# Fitting a minibinder to a ModE family regulator

How can a small helical protein engage a surface that mixes aromatic rings, charged side chains and exposed backbone? Rings generally favor burial, while polar groups need new partners when they give up water. This site on a ModE family transcriptional regulator from Burkholderiales poses both demands at once.

Target sequence: MPSQAIDPHVRFRMRIHHDGSIAIGPGKVALLEAVRERGSISAAARHLNMSYRRAWMLIDELNRSLEMPATHAEMGGQRGGGCVLTPVGESIVALYRGIEETAYAACTAQIHALDKLLKR

Starting binder, 80 residues: MRELSEAERRLLEIFLRGSRRMGGATSEEEAFEAFDEFVAEFERAARETGMEESPFADRLLALMFAVFQEARRRVEERNQ

Modelled complex:
Amino acid sequence: MPSQAIDPHVRFRMRIHHDGSIAIGPGKVALLEAVRERGSISAAARHLNMSYRRAWMLIDELNRSLEMPATHAEMGGQRGGGCVLTPVGESIVALYRGIEETAYAACTAQIHALDKLLKR
Amino acid sequence: MRELSEAERRLLEIFLRGSRRMGGATSEEEAFEAFDEFVAEFERAARETGMEESPFADRLLALMFAVFQEARRRVEERNQ
């Protein structure tokens, strides 16, 4: 087994800038995925080992950068209240992960070449 | 309706105190400070009472997020 990560691989950290700040990036997308899976910001934060304040900040920053919000407060769900993704939020996750997948697939040879330079 | 447990009453009291402080905020910094103090106190109390994954606690957190959003909107409007 290698002495570094069990399955080392390249992770893309794409950041989309808007009005001088990062509107969409890996932290916000991961949080959206966790909100979708867990049904609330607090549960998503626990899943990601993230403070509720940090999770709240990321969601608020994202929503303020968009024409339409990525999340929507849900009242009366199975948990009595929570948070779900809007169609915009679902699109952001799908597009972001799709770009990563495409970039990874297109750059396999270069990624392999870089990997050969790493210490074993 | 139903009576709140002691743990639920403690969390609700923290929520109500945080909500009042946030409603009195006159700047974005005051609103963030109120929110930070609420979260720290609420999370500690939830841990101490075993309520960390309680639907009751999650509902109060979701409500405080809405309270905080409203406080920020109010402050932003007054400062413009």

All structures and outcomes here are computed predictions, untested by experiment.

Initially, binder helices 2 and 3 lay V39 and L61 against target Y52, and F35, F65 and F68 against target W56. Binder D36 and D58 form salt bridges with target R53 and R46, respectively.

Each trial alters the parent sequence, meaning the best design so far, and is compared with it. Residues belong to the binder unless marked as the target's.

## Trial 1

Q: What follows from D to L at position 36, A to D at position 62 and L to R at position 63?

A: Binding is predicted to strengthen, and all three replacements are kept. L36 gives up the salt bridge to target R53, while R63 only grazes target M75, as leucine does. D62 reaches target S40 and G82 and hydrogen-bonds to the backbone of target I41. That polar anchor may outweigh the losses, including E76's salt bridge to target R64, but its effect is not isolated.

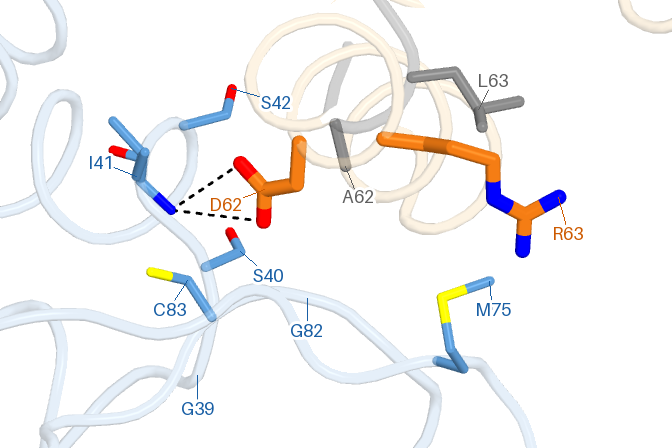
A to D at position 62 and L to R at position 63 near target S40, I41 and M75, with old side chains gray, new ones orange and target residues blue. Throughout, dashed lines are the polar contacts of just the one model drawn; a bond that most other predictions lack is treated as absent in the text.

## Trial 2

Q: How does the binder fare with V to I at position 39, E to A at position 52 and A to L at position 66?

A: It underperforms in silico and is dropped. In the parent sequence, V39 rests on target Y52, E52's backbone bonds to target R46, and A66 skims target A73. Added bulk might crowd the interface, but the variant cannot be placed reliably enough to tell.

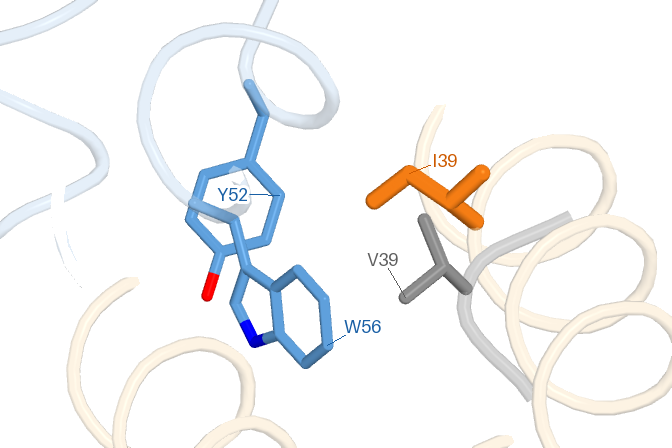
V to I at position 39 beside target Y52 and W56.

## Trial 3

Q: What about E to R at position 43, L to F at position 61 and R to K at position 63?

A: The result is a far poorer predicted binder, so the parent sequence stays. E43 and R63 have only marginal contacts, whereas L61 meets target Y52 through both packing and a backbone hydrogen bond. A rigid ring may not fit there, though the variant's binding geometry is uncertain.

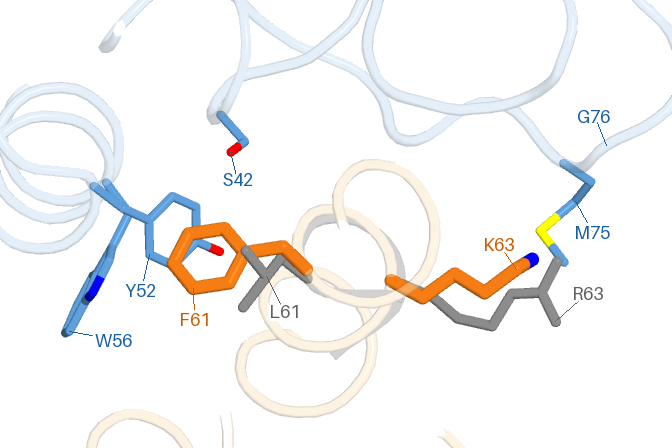
L to F at position 61 and R to K at position 63, overlaid on the earlier pose near target Y52 and M75.

## Trial 4

Q: What comes of V to N at position 39, L to W at position 61 and Q to R at position 69?

A: By the model, this variant is much less likely to bind, and it is discarded. No dependable complex emerges. Q69 scarcely reaches target N63, so the likelier trouble is around target Y52, where one aliphatic neighbor turns polar and another grows much larger.

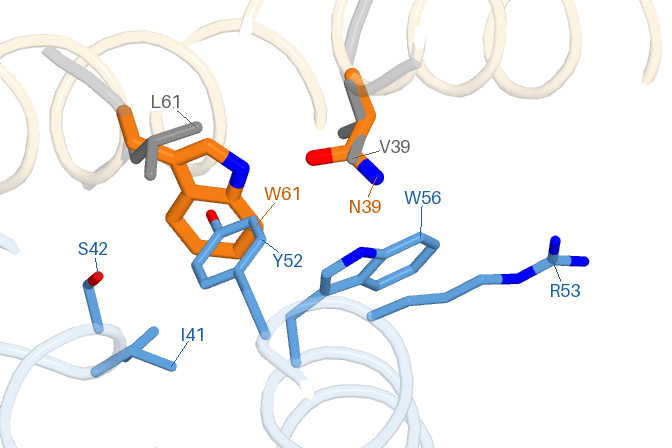
L to W at position 61 and V to N at position 39, overlaid on the earlier pose around target Y52 and W56.

## Trial 5

Q: What does F to R at position 32 do alone?

A: It outperforms in silico and joins the parent sequence. Like phenylalanine, this helix 2 arginine lies against target W56, but it adds a salt bridge to target D60. A long side chain with a charged tip apparently suits this spot, despite the like charge of nearby target R64.

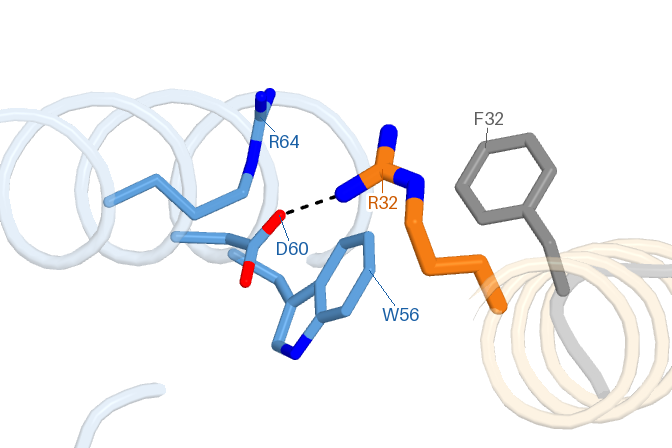
F to R at position 32 with target W56, D60 and R64.

## Trial 6

Q: How do R to K at position 32 and E to D at position 53 affect the design?

A: They are predicted to weaken binding, and neither is kept. In the binder's loop, D53 gains a salt bridge to target R46, but K32 loses the one to target D60 and hardly meets target W56. This suggests that arginine's reach and flat guanidinium group matter beyond its charge.

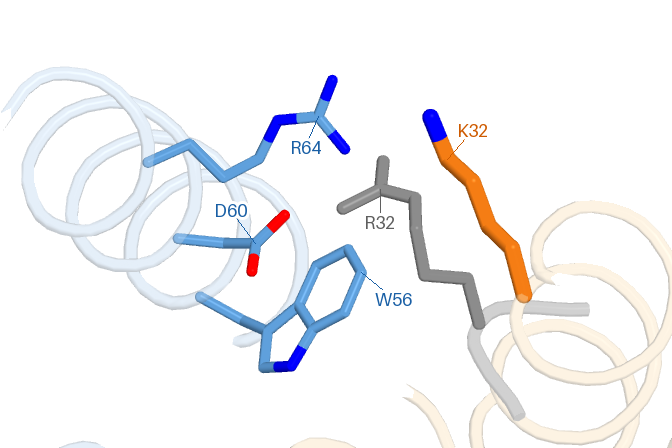
R to K at position 32 with target W56, D60 and R64.

## Trial 7

Q: What results from F to V at position 35, E to H at position 43 and D to N at position 58?

A: The variant underperforms badly in silico and is set aside. It has no trustworthy placement to inspect. Plausible costs are removing the ring that covers target Y52 and W56 and neutralizing the charge paired with target R46.

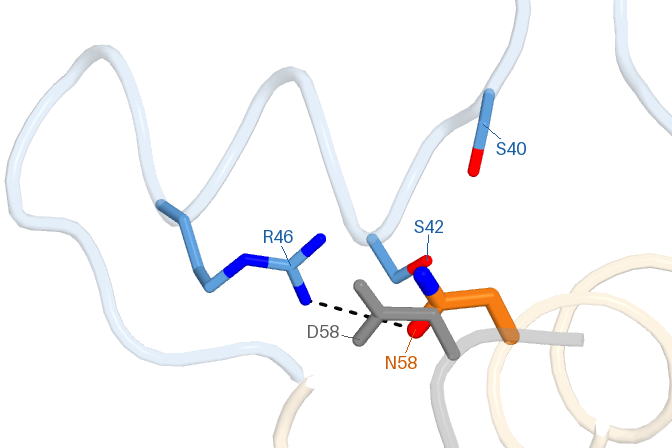
D to N at position 58 near target S40, S42 and R46.

## Trial 8

Q: What happens with E to K at position 53 and F to Y at position 65?

A: The pair makes a better predicted binder and carries forward. Y65 retains the ring's packing against target I41, W56 and A73, reaches target C83, and hydrogen-bonds to target T71. K53 largely withdraws from target R46. The added hydroxyl is a plausible source of the gain, though the replacements are not separated.

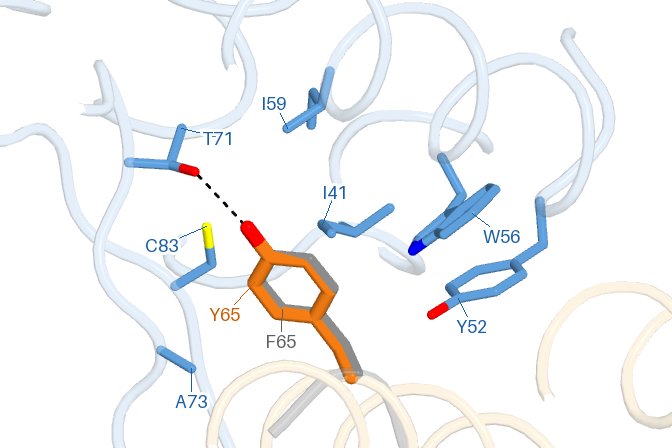
F to Y at position 65 among target I41, W56, T71, A73 and C83.

## Trial 9

Q: Where do F to L at position 35, L to I at position 61 and F to Y at position 68 lead?

A: Predicted binding weakens, leaving the parent sequence in place. L35 loses touch with target Y52, and I61 still packs there but lacks the backbone hydrogen bond. Y68 trades packing on target W56 for a hydrogen bond to target D60. New contacts elsewhere seem not to compensate for this altered fit around the rings.

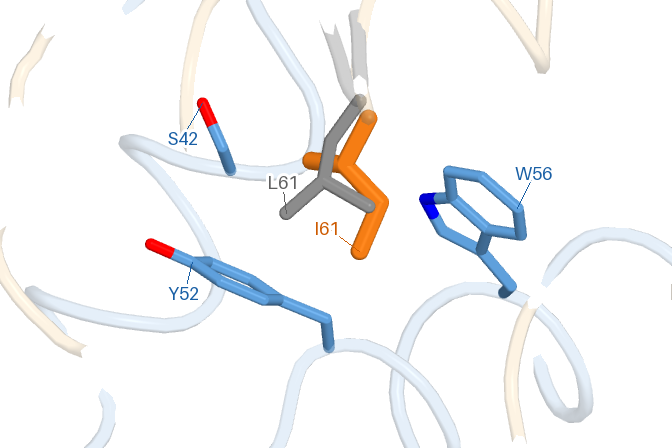
L to I at position 61 beside target S42, Y52 and W56.

## Trial 10

Q: What is the effect of A to T at position 40 with D to A at position 62?

A: The design is more likely to bind, by the model, and both are retained. Previously unengaged, position 40 now hydrogen-bonds to target R53. A62 stays against target G81 but surrenders hydrogen bonds to target S40 and S42, while Q69 gains bonds to the backbone of target T71 and A73. These new partners may repay the loss.

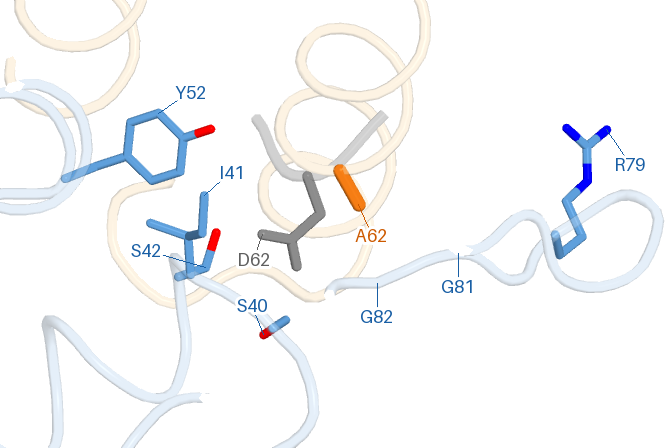
D to A at position 62 near target S40, S42 and G81.

## Trial 11

Q: How does D to A at position 58 fare by itself?

A: It is predicted to weaken binding greatly, so D58 stays. Alanine cannot form the salt bridge to target R46 and only brushes target S42. With nothing else replaced, this points to an important charge pair on helix 3.

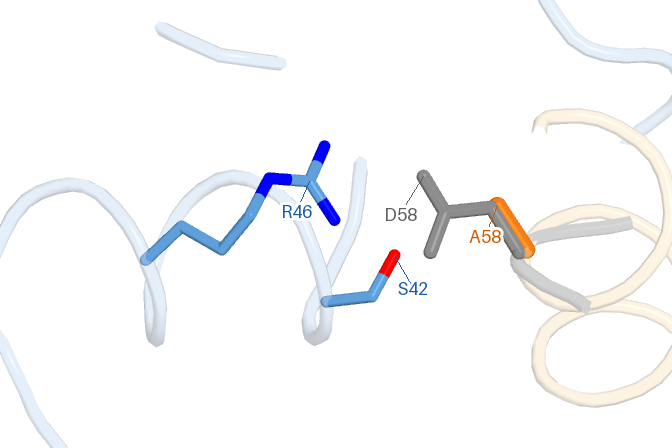
D to A at position 58 with target S42 and R46.

## Trial 12

Q: What do L to I at position 36, D to N at position 58 and R to M at position 59 produce?

A: They give a much poorer predicted binder and are dropped. I36 keeps contact with target W56 but loses target M57, and M59 preserves the packing against target R79. N58 hydrogen-bonds to target R46, but a neutral amide probably cannot stand in for the salt bridge.

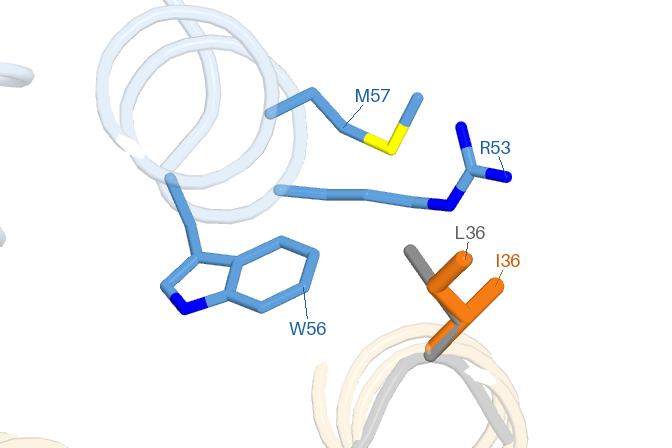
L to I at position 36 near target R53, W56 and M57.

## Trial 13

Q: What about E to P at position 43 and L to M at position 61?

A: Binding becomes far less likely, by the model, and neither is adopted. In the parent sequence, E43 bonds to the backbone of target Y52 and L61 nestles against that residue. Proline may distort helix 2 and methionine may fit less snugly, but no reliable arrangement confirms either idea.

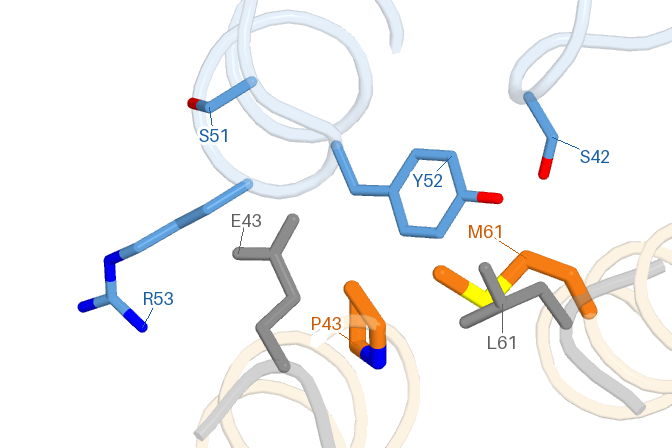
L to M at position 61 and E to P at position 43 around target S51, Y52 and R53.

## Trial 14

Q: How does the design respond to E to R at position 43 and D to N at position 58?

A: It underperforms by a wide margin in silico, and the parent sequence stands. How it would dock is unclear. Losing the carboxylates that engage the backbone of target Y52 and the charge of target R46 could loosen both helices.

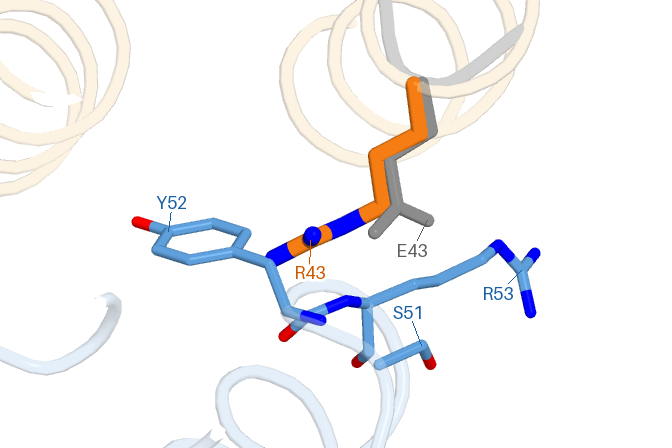
E to R at position 43, overlaid on the earlier pose beside target S51, Y52 and R53.

## Trial 15

Q: What follows from D to N at position 58, R to L at position 63 and A to H at position 66?

A: Predicted binding weakens sharply, and none is kept. R63 only skirts target G80, as A66 does target A73 and M75. The variant has no well-defined complex, but the missing charge opposite target R46 is again a reasonable suspect.

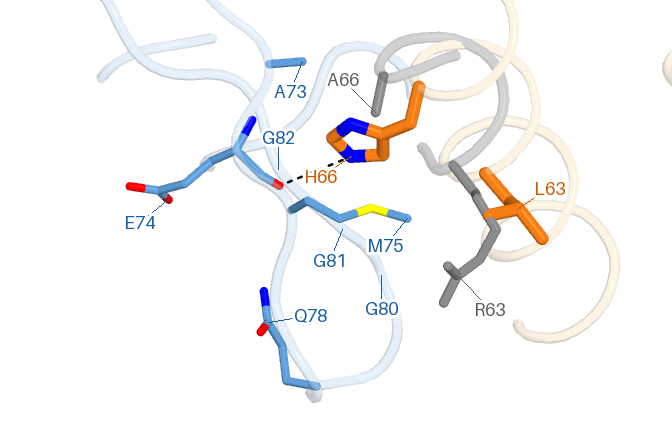
A to H at position 66 and R to L at position 63 near target A73, M75 and G80.

## Trial 16

Q: What comes of A to D at position 62, Y to N at position 65 and A to V at position 66?

A: This combination outperforms in silico and becomes the parent sequence. D62 restores hydrogen bonds to target S40 and S42, and V66 settles against target M75. N65 gives up target T71, A73 and C83 but still contacts target I41 and W56, hydrogen-bonding to the latter. L61 regains its backbone bond to target Y52, while Q69's bonds disappear. The benefit may be shared along helix 3.

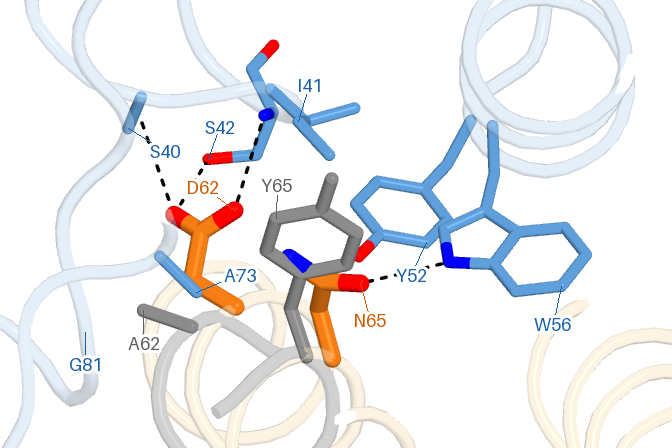
Y to N at position 65 and A to D at position 62 among target S40, I41, S42 and W56.

## Trial 17

Q: What happens with R to N at position 32, L to W at position 61 and D to P at position 62?

A: A far poorer predicted binder results, and it is discarded. With its placement unresolved, the causes are inferred. N32 cannot form a salt bridge to target D60, W61 may crowd target Y52, and P62 removes the partner of target S40 and S42 while possibly bending helix 3.

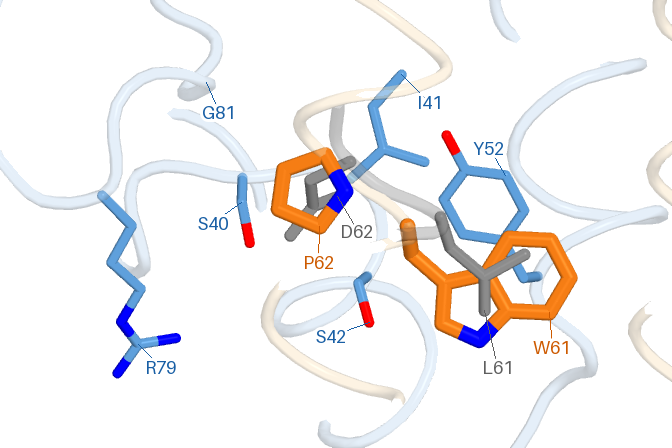
D to P at position 62 and L to W at position 61 near target S40, S42 and Y52.

## Trial 18

Q: How do E to D at position 43, E to N at position 52 and E to Q at position 70 fare?

A: Predicted binding is essentially unchanged, and the parent sequence remains. The shorter D43 loses the bond to the backbone of target Y52, Q70 loosens from target M75, and N52's backbone gains a bond to target R46. These shifts may be minor or may cancel.

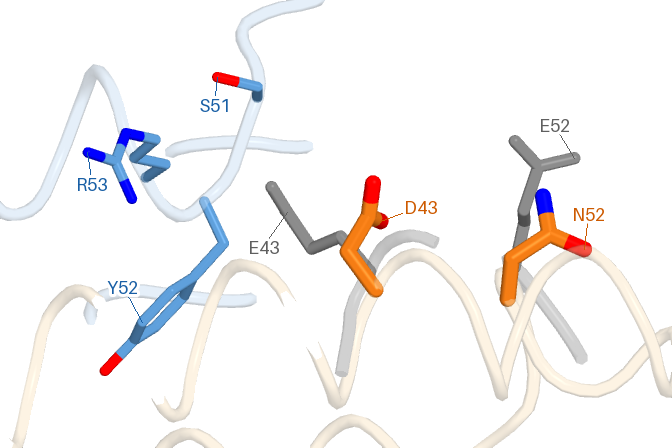
E to D at position 43 and E to N at position 52 with target S51, Y52 and R53.

## What this target wants

The best design comes from trial 16 and is a far better predicted binder than the start, with a confidently modelled interface. It carries the replacements R32, L36, T40, K53, D62, R63, N65 and V66.

Final sequence: MRELSEAERRLLEIFLRGSRRMGGATSEEEAREAFLEFVTEFERAARETGMEKSPFADRLLDRMNVVFQEARRRVEERNQ

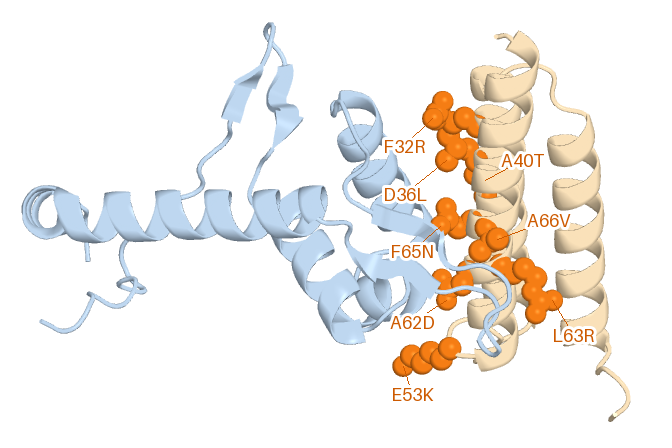
The final complex, with the target pale blue, the binder pale orange and side chains that differ from the start as orange spheres.

The predictions favor a nonpolar center flanked by matched charges. Single replacements give the clearest support to aspartate at position 58, facing target R46, and arginine at position 32, spanning target W56 and D60. In the center, F35, L36, V39, L61 and F68 cover the patch formed by target Y52 and W56.

Combined replacements more tentatively favor threonine at position 40 for target R53 and a compact hydrophobe at position 66 for target M75. Aspartate at position 62 suits target S40 and S42, though alanine also appears in an improved design. Position 65 accommodates tyrosine or asparagine, each combining packing with hydrogen bonding.

The predictions argue against neutralizing position 58 and, less directly, against proline within the contacting helices or shorter side chains at position 32. They also favor keeping leucine at position 61: every variant that replaces it underperforms, although each carries other replacements too.